Interviewer: The target is small ribosomal subunit protein bS16 from Moorella thermoacetica: MATKIRLKRMGAKKAPFYRLVVADSRSPRDGRVVEEIGYYNPVKQPVEIKVDEEKALHWLTTGAQPSETVRALLKKAGVWQKYIAAREAK

The starting antibody Fv is: VH: QITLKESGPTLVKPTQTLTLTCSFSGFSLSTLGTQVGWIRQPPGKALEWLALIYSDGRKYHTTSLKTRLTISKDTSKNQVVLTMTNMDPVDTATYYCARIDYRSSGSYYGVDIWGQGTTVTVSS VL: ELVLTQPPSVSAAPGQKVTISCSGSSSDVENMSISWYQQLPGTAPKLLIYDDDERPSGIPDRFSGSKSGTSATLGITGLQTGDEADYYCGTKDYDISLEVFGGGTELTVL

The two are predicted to dock like this:
Amino acid sequence: MATKIRLKRMGAKKAPFYRLVVADSRSPRDGRVVEEIGYYNPVKQPVEIKVDEEKALHWLTTGAQPSETVRALLKKAGVWQKYIAAREAK
Amino acid sequence: QITLKESGPTLVKPTQTLTLTCSFSGFSLSTLGTQVGWIRQPPGKALEWLALIYSDGRKYHTTSLKTRLTISKDTSKNQVVLTMTNMDPVDTATYYCARIDYRSSGSYYGVDIWGQGTTVTVSS
Amino acid sequence: ELVLTQPPSVSAAPGQKVTISCSGSSSDVENMSISWYQQLPGTAPKLLIYDDDERPSGIPDRFSGSKSGTSATLGITGLQTGDEADYYCGTKDYDISLEVFGGGTELTVL
């Protein structure tokens, strides 16, 4: 079962923002979302990033594949580093 | 047709342990991303989440009651069980079983299915 | 912890319009989905609005939702006596991984 962590565009036409979602990539177009784990608002100053760390770590350690953009956001939020540390401790 | 039904005692004495069972039909807790849990409402007061369990076994509990709450599931029986220790008269409330399901659009849309609720009175 | 604040009560006459506000304690609410629930007397809550402004199947379009900044609004037009209920807003709190609810608003149709 391939799961992915991707951005989902949200918000009104002129005020877009993004949700970080976990999806089953084998479902039709975009895959079925199974969980929402955060948000990213790039148009705010400063940029707003929120990640549910516990949920994100769960999905990463069970094999979910983040997109390149999501990986960068997880690094900015400090979550990627915690994932690497948890993986090495095994 | 999706239904959730709460069962358990309606009267509990202070200090006793409350056990509530949610029996559901029309969906499976084996489906990835499905969540079932418990919300309570004291008489005349607001809704409060207590605990939530995921199909994959992850559990979340409200911080203020974490040490008193246990949530578990039996996927083959379509049941979710809540246990709450050391009951007090302030815990008198209607207890609801609740389901959360995310739409394919990626939006969190809250509790989409509620049980009818069961009123639990804590009194000597 | 995120707090959602609602007025304790609102009232209006049949046929009129009413709005119910839901104000968040954090700017995070701007980026989060707001849900609304209707609880008729003596019944379980029912999902009325999700994702700020979407209606589930079976909810009439006289119920509407909107959000601006940290404040969300439920609008009800053409009020009916059957709309007398408690209304709750809710949203996922990413720090505790559970939904938080507003304190509720009692709607009276006079």
């Amino acid at each position: 079962m391939a799961t992915k962590i991707r951005l989902k565009r949200m918000g009104a036409k002129k005020a877009p923002f993004y949700r970080l979602v976990v999806a089953d990539s084998r479902s039709p177009r975009d895959g079925r979302v199974v969980e929402e784990i955060g948000y990213y608002n790039p148009v705010k100053q400063p940029v707003e990033i929120k990640v549910d760390e516990e949920k994100a770590l769960h999905w990463l350690t069970t094999g979910a594949q983040p997109s390149e953009t999501v990986r960068a956001l997880l690094k900015k939020a400090g979550v990627w580093q915690k994932y690497i540390a948890a993986r090495e401790a095994k | 047709q999706i239904t959730l039904k709460e069962s358990g005692p309606t009267l509990v004495k202070p200090t006793q342990t409350l056990t509530l069972t949610c029996s559901f039909s029309g969906f499976s807790l084996s489906t990835l991303g499905t969540q079932v849990g418990w919300i309570r409402q004291p008489p005349g007061k607001a809704l409060e989440w207590l605990a939530l369990i995921y199909s994959d076994g992850r559990k979340y509990h409200t911080t203020s009651l974490k040490t008193r709450l246990t949530i578990s599931k039996d996927t083959s029986k379509n049941q979710v069980v809540l246990t709450m220790t050391n009951m007090d008269p302030v815990d008198t409330a209607t207890y609801y079983c609740a389901r959360i399901d995310y739409r394919s659009s990626g939006s969190y849309y809250g509790v989409d299915i509620w049980g009818q609720g069961t009123t639990v009175t804590v009194s000597s | 912890e995120l707090v959602l604040t609602q007025p304790p009560s609102v009232s209006a006459a049949p046929g009129q319009k009413v709005t119910i506000s839901c104000s968040g304690s954090s700017s995070d609410v701007e980026n989060m989905s707001i849900s609304w629930y209707q609880q008729l007397p003596g019944t379980a809550p029912k999902l009325l609005i999700y994702d700020d402004d979407e209606r589930p199947s079976g909810i009439p379009d006289r119920f509407s939702g909107s959000k601006s900044g940290t404040s969300a609004t439920l609008g009800i037009t053409g009020l009916q006596t059957g709309d007398e209920a408690d209304y709750y807003c809710g949203t996922k709190d990413y720090d505790i991984s559970l939904e938080v609810f507003g304190g509720g608003t009692e709607l009276t149709v006079l």

Designer: All structures and binding effects here are computed from modelled interfaces, not measured.

Interviewer: Numbering the binder's heavy chain (HC) and light chain (LC) sequentially, LC M32 rests against target Y39. Can I order M to L at LC position 32 without worrying about losing binding?

Designer: Yes, predicted binding holds steady. Leucine also rests on Y39, so either hydrophobic side chain seems adequate. The starting design remains the current lead.

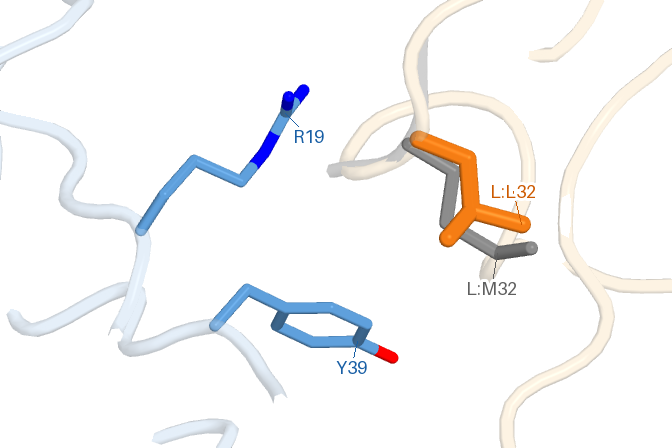
M to L at LC 32 beside target R19 and Y39, with the old side chain gray, the new orange and target residues blue. Each close-up shows one of several predicted models, with close polar atoms joined by dashes; only those that persist from model to model count as bonds in the text.

Interviewer: LC N31 hydrogen-bonds to target N41 and E48, and LC S33 to target R19. Before I order N to G at position 31 with S to Y at 33, do they hurt binding?

Designer: No, the prediction is essentially neutral. Glycine loses those two bonds, while tyrosine keeps the R19 bond and lies against target M10 and R19, possibly compensating. Neither is kept.

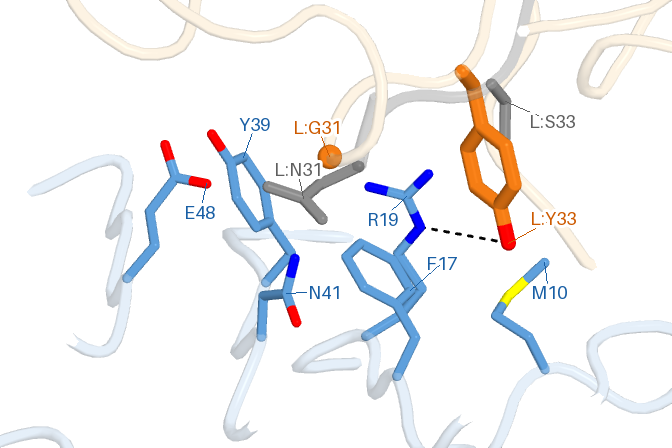
N to G at LC 31 and S to Y at LC 33, near target M10, R19, N41 and E48.

Interviewer: LC S97 hydrogen-bonds to target D52. Which direction does affinity move with S to Q at position 97?

Designer: Downward, in the prediction. Glutamine still bonds to D52, but contacts elsewhere rearrange, perhaps to accommodate its length. Serine stays.

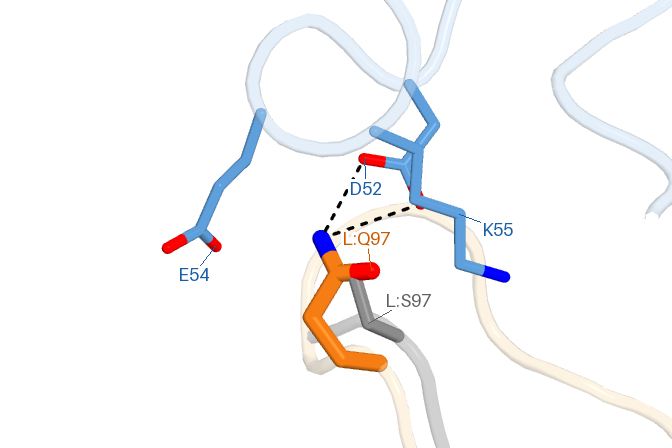
S to Q at LC 97, near target D52, E54 and K55.

Interviewer: LC K92 sits near target K55. True or false: K to Y at position 92 would boost affinity.

Designer: True, predicted affinity goes up. Tyrosine hydrogen-bonds to target D52 and K55, probably turning a repulsion between positive charges into a useful contact. This becomes the current lead.

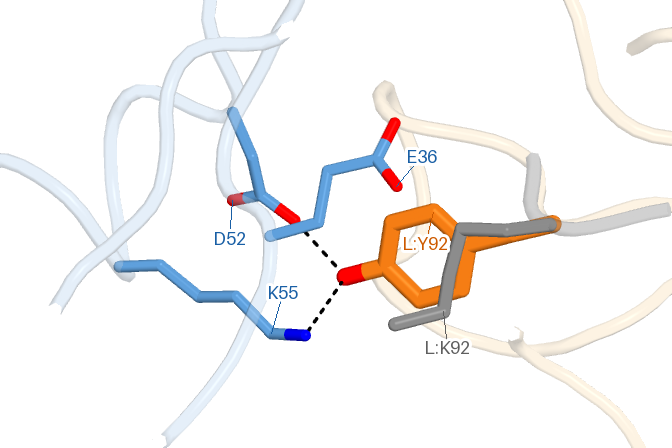
K to Y at LC 92, near target E36, D52 and K55.

Interviewer: LC N31 touches target F17 and Y39 besides making its bonds, and LC M32 grazes target R19 and Y39. Would N to F at position 31 with M to L at 32 raise or lower binding?

Designer: Neither, the prediction suggests, so both are set aside. Phenylalanine sits against target F17, Y39 and N41, perhaps offsetting the lost side-chain bonds. Leucine only brushes R19.

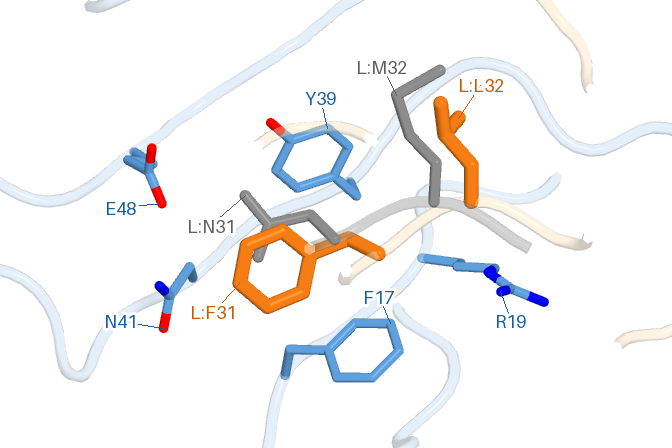
N to F at LC 31 and M to L at LC 32, near target F17, R19, Y39 and N41.

Interviewer: HC L32 touches target V34, and LC S33 bonds to target R19. Can I safely order L to I at HC position 32 with S to W at LC position 33?

Designer: Yes, binding is expected to hold. Isoleucine keeps the V34 contact. Tryptophan covers target M10 and R19 and bonds to E36, apparently an even trade. Neither is adopted.

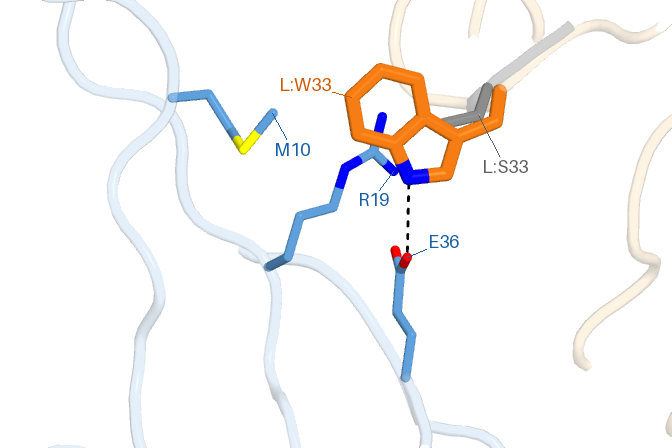
S to W at LC 33, near target M10, R19 and E36.

Interviewer: HC Y102 touches target V34 and E35, while LC Y94 spans target I37, G38, Y39, K50 and D52. Before I order Y to R at both positions, does that hurt?

Designer: Yes, predicted binding suffers badly, so both tyrosines stay. HC R102 hardly reaches the target, and LC R94 loses most of that footprint while sitting beside positive K50. Lost packing and repulsion probably contribute, though neither mutation is isolated.

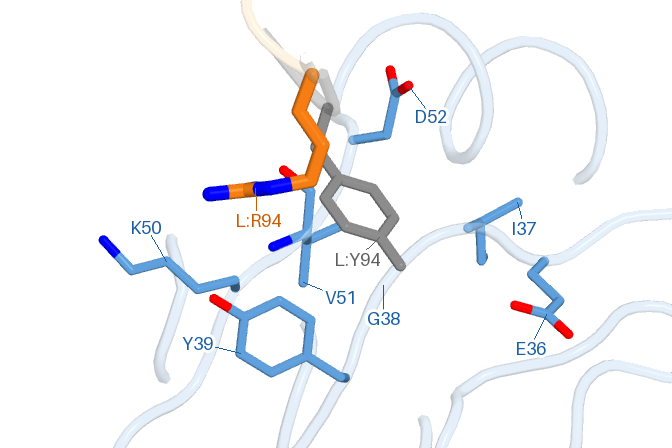
Y to R at LC 94, near target I37, Y39, K50 and D52.

Interviewer: Which way does affinity move with N to F at LC position 31 alone, replacing the partner of target N41 and E48?

Designer: Nowhere; computed affinity stays put, as does the current lead. The binder shifts, and the ring meets target F17, Y39 and N41, again suggesting that packing can replace those bonds.

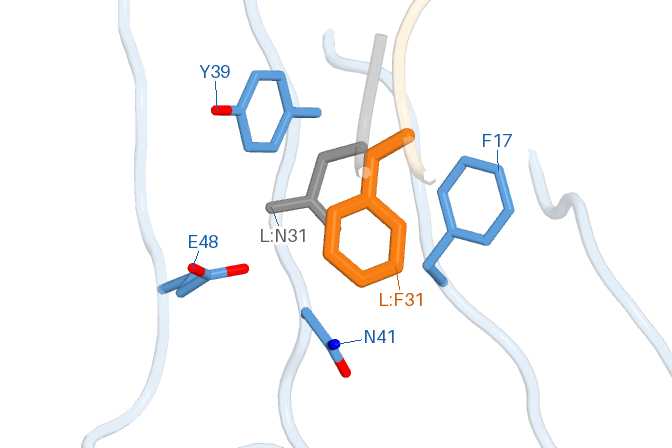
N to F at LC 31, near target F17, Y39, N41 and E48.

Interviewer: Neither HC T34 nor LC E54 consistently touches the target. True or false: T to V at HC position 34 with E to R at LC position 54 would boost affinity.

Designer: True, predicted affinity rises slightly, and both join the current lead. Neither new residue makes a lasting contact, so the interface doesn't explain the gain.

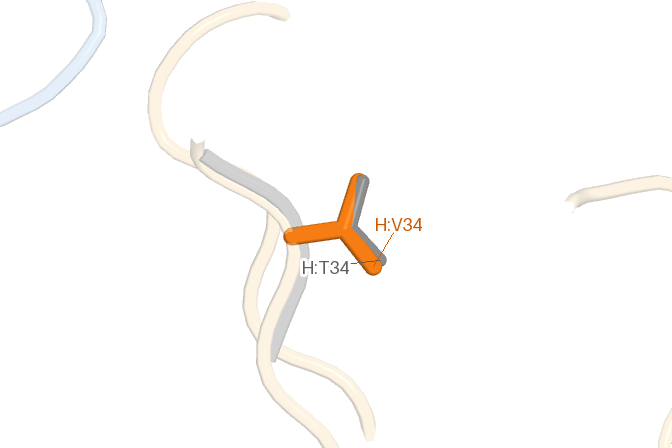
T to V at HC 34, with no target residue close enough to draw.

Interviewer: LC N31 bonds to target N41 and E48, and LC Y92 to target D52 and K55. Would N to L at position 31 with Y to K at 92 raise or lower binding against the current lead?

Designer: Lower it sharply, by the prediction, so neither is kept. Leucine retains packing but loses those bonds. Lysine bonds to target E36's backbone instead of D52 and K55, and probably repels K55 again.

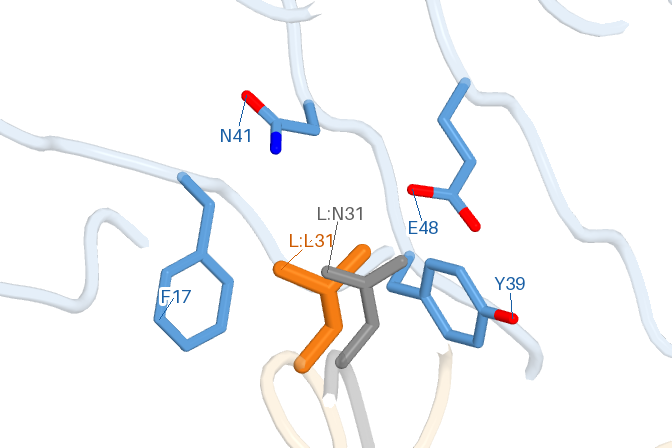
N to L at LC 31, near target F17, Y39, N41 and E48.

Interviewer: Can I order N to L at LC position 31 alone without worry, given asparagine's bonds to target N41 and E48?

Designer: Yes, modelled binding holds steady, and the current lead stands. Leucine still touches target F17 and Y39, which seems sufficient. That points to the LC 92 mutation as the previous step's problem.

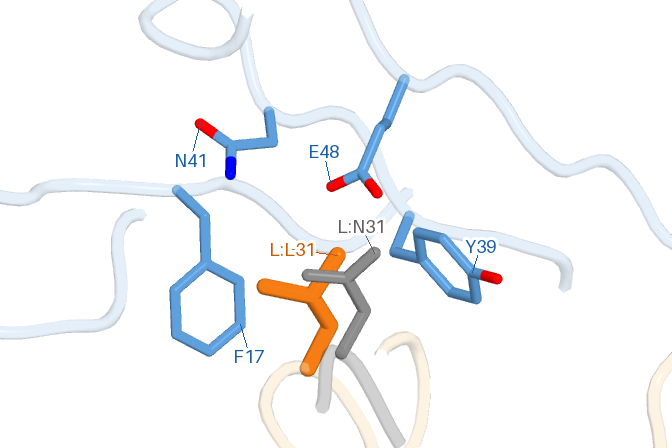
N to L at LC 31, beside target F17, Y39, N41 and E48.

Interviewer: LC E30 forms a salt bridge with target K44, and LC N31 lies on target F17 and Y39. Before I order E to G at position 30 with N to F at 31, do they hurt?

Designer: Yes, predicted binding suffers, and both are dropped. Glycine merely grazes F17, while phenylalanine packs as before. Since phenylalanine was neutral earlier, glycine is the likelier cause. The bridge also disappears in some neutral steps, so added loop flexibility may matter too.

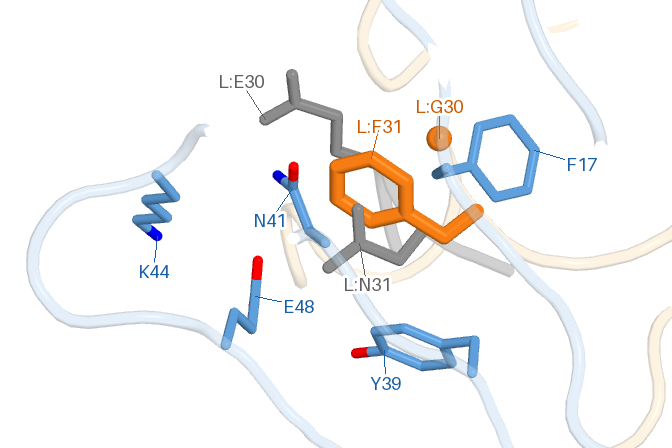
E to G at LC 30 and N to F at LC 31, near target F17, Y39 and K44.

Interviewer: HC Y102 touches target E35, and LC M32 skims target R19 and Y39. Where does affinity go with Y to W at HC position 102 and M to F at LC position 32?

Designer: Downward, as computed, so neither stays. Tryptophan contacts target V34, E35 and E36, and phenylalanine target F17 and Y39, but other contacts vanish, including the K44 bridge. The extra bulk may displace neighbors.

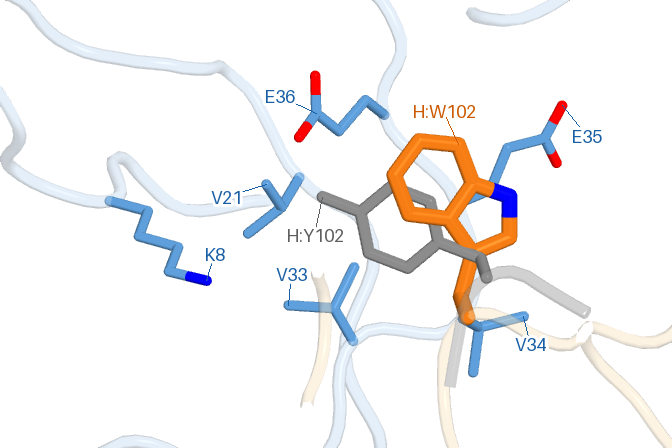
Y to W at HC 102, near target V34, E35 and E36.

Interviewer: HC G106's backbone bonds to target K8, and LC Y92 to target D52 and K55. True or false: G to W at HC position 106 with Y to Q at LC position 92 would boost affinity.

Designer: False; predicted affinity falls, and the current lead stands. Tryptophan keeps the backbone bond and reaches target D30. Glutamine trades tyrosine's bonds for one to target E36's backbone, a plausible cause, though not an isolated one.

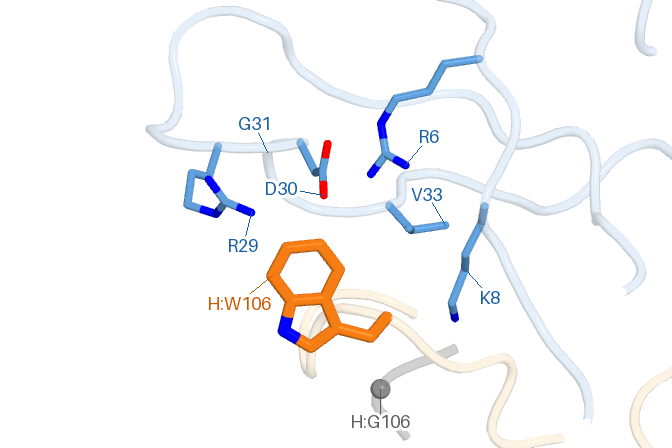
G to W at HC 106, near target K8 and D30, with the old binder laid onto the new pose.

Interviewer: HC G33 grazes target V34, and LC D28 hydrogen-bonds to target Y39. Would G to W at HC position 33 with D to N at LC position 28 raise or lower binding?

Designer: Raise it, the prediction says, and both enter the current lead. Tryptophan has no consistent contact, and asparagine only brushes target Y39 and E48. Removing a negative charge near E48 might help, as might new HC contacts with target V33 and E35, but neither mutation can be credited alone.

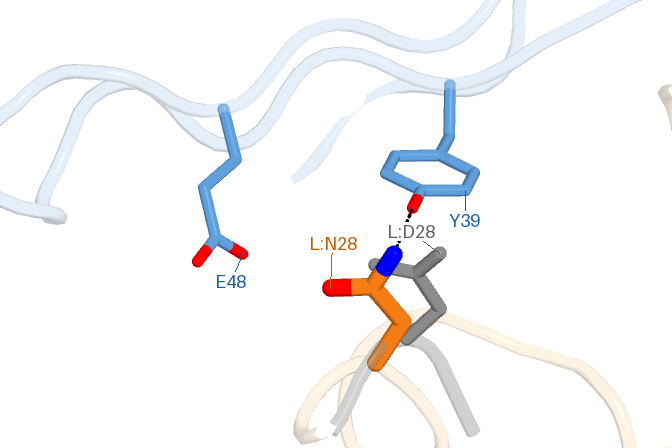
D to N at LC 28, near target Y39 and E48.

Interviewer: LC S33 still bonds to target R19. Can I order S to L at position 33 without losing binding?

Designer: No, predicted binding slips slightly, so serine stays. Leucine touches target F17, but its side chain cannot hydrogen-bond. Serine, tyrosine and tryptophan all make such a bond here, which suggests a polar group is useful.

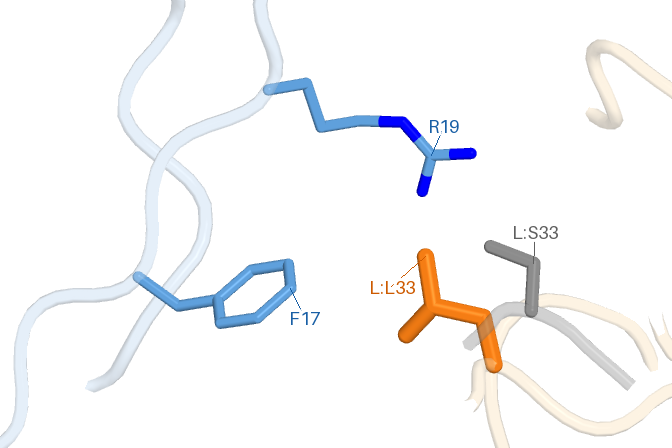
S to L at LC 33, near target F17 and R19.

Interviewer: LC Y92 bonds to target D52 and K55. Before I put Y to S at position 92 on the order sheet, does it hurt?

Designer: Yes, modelled binding suffers, so tyrosine stays. Serine makes no steady contact, presumably because its hydroxyl cannot reach as far. Simply avoiding lysine's charge seems not to be enough.

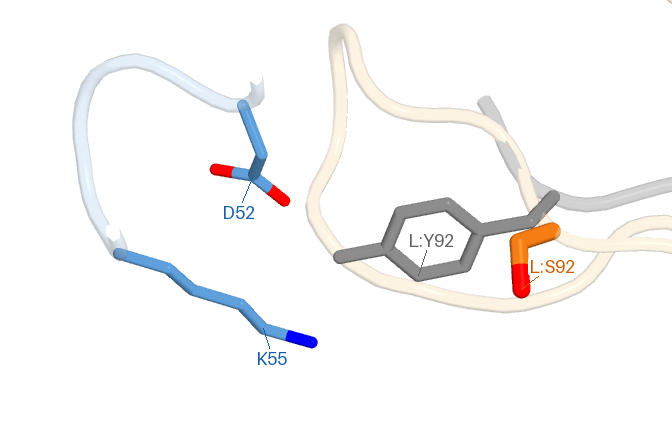
Y to S at LC 92, near target D52 and K55.

Interviewer: Which design comes out best overall?

Designer: The one carrying K to Y at LC 92, T to V at HC 34, E to R at LC 54, G to W at HC 33 and D to N at LC 28. It is predicted to bind far better than the start, with a confidently modelled interface. Its sequence is: VH: QITLKESGPTLVKPTQTLTLTCSFSGFSLSTLWVQVGWIRQPPGKALEWLALIYSDGRKYHTTSLKTRLTISKDTSKNQVVLTMTNMDPVDTATYYCARIDYRSSGSYYGVDIWGQGTTVTVSS VL: ELVLTQPPSVSAAPGQKVTISCSGSSSNVENMSISWYQQLPGTAPKLLIYDDDRRPSGIPDRFSGSKSGTSATLGITGLQTGDEADYYCGTYDYDISLEVFGGGTELTVL

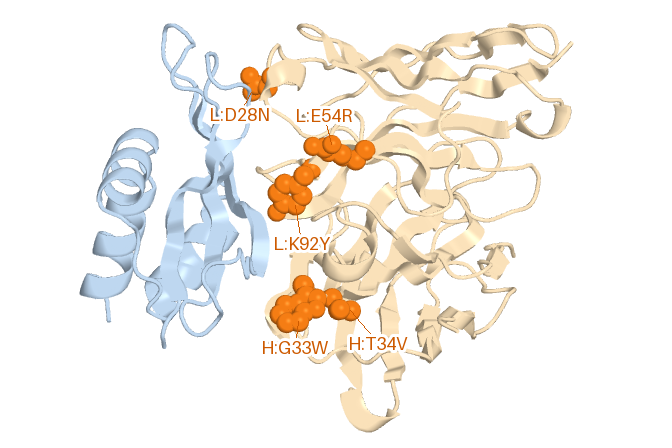
The final complex, with the target pale blue, the binder pale orange and side chains that differ from the start as orange spheres.

Interviewer: What does this target want from a binder?

Designer: The predictions favor tyrosine at LC 92, long enough to bond to target D52 and K55, and a small polar serine at LC 97. They also support LC Y94 lying across target I37 to Y39, a hydrogen-bonding side chain at LC 33, and glutamate at LC 30 facing target K44. LC 31 is tolerant, accepting leucine or phenylalanine.

In the modelled interface, LC D95 pairs with target K50 and HC R58 with target E35. Hydrophobic HC L32 meets target V34 and W59, while tyrosines at HC 54, 60, 102, 108 and 109 add packing and hydrogen bonds.

The predictions disfavor lysine or a short side chain at LC 92, glutamine at LC 97 and, mildly, leucine at LC 33. Paired mutations also argue, less certainly, against arginine at LC 94 and HC 102, glycine at LC 30, and extra bulk at HC 102 and LC 32 together.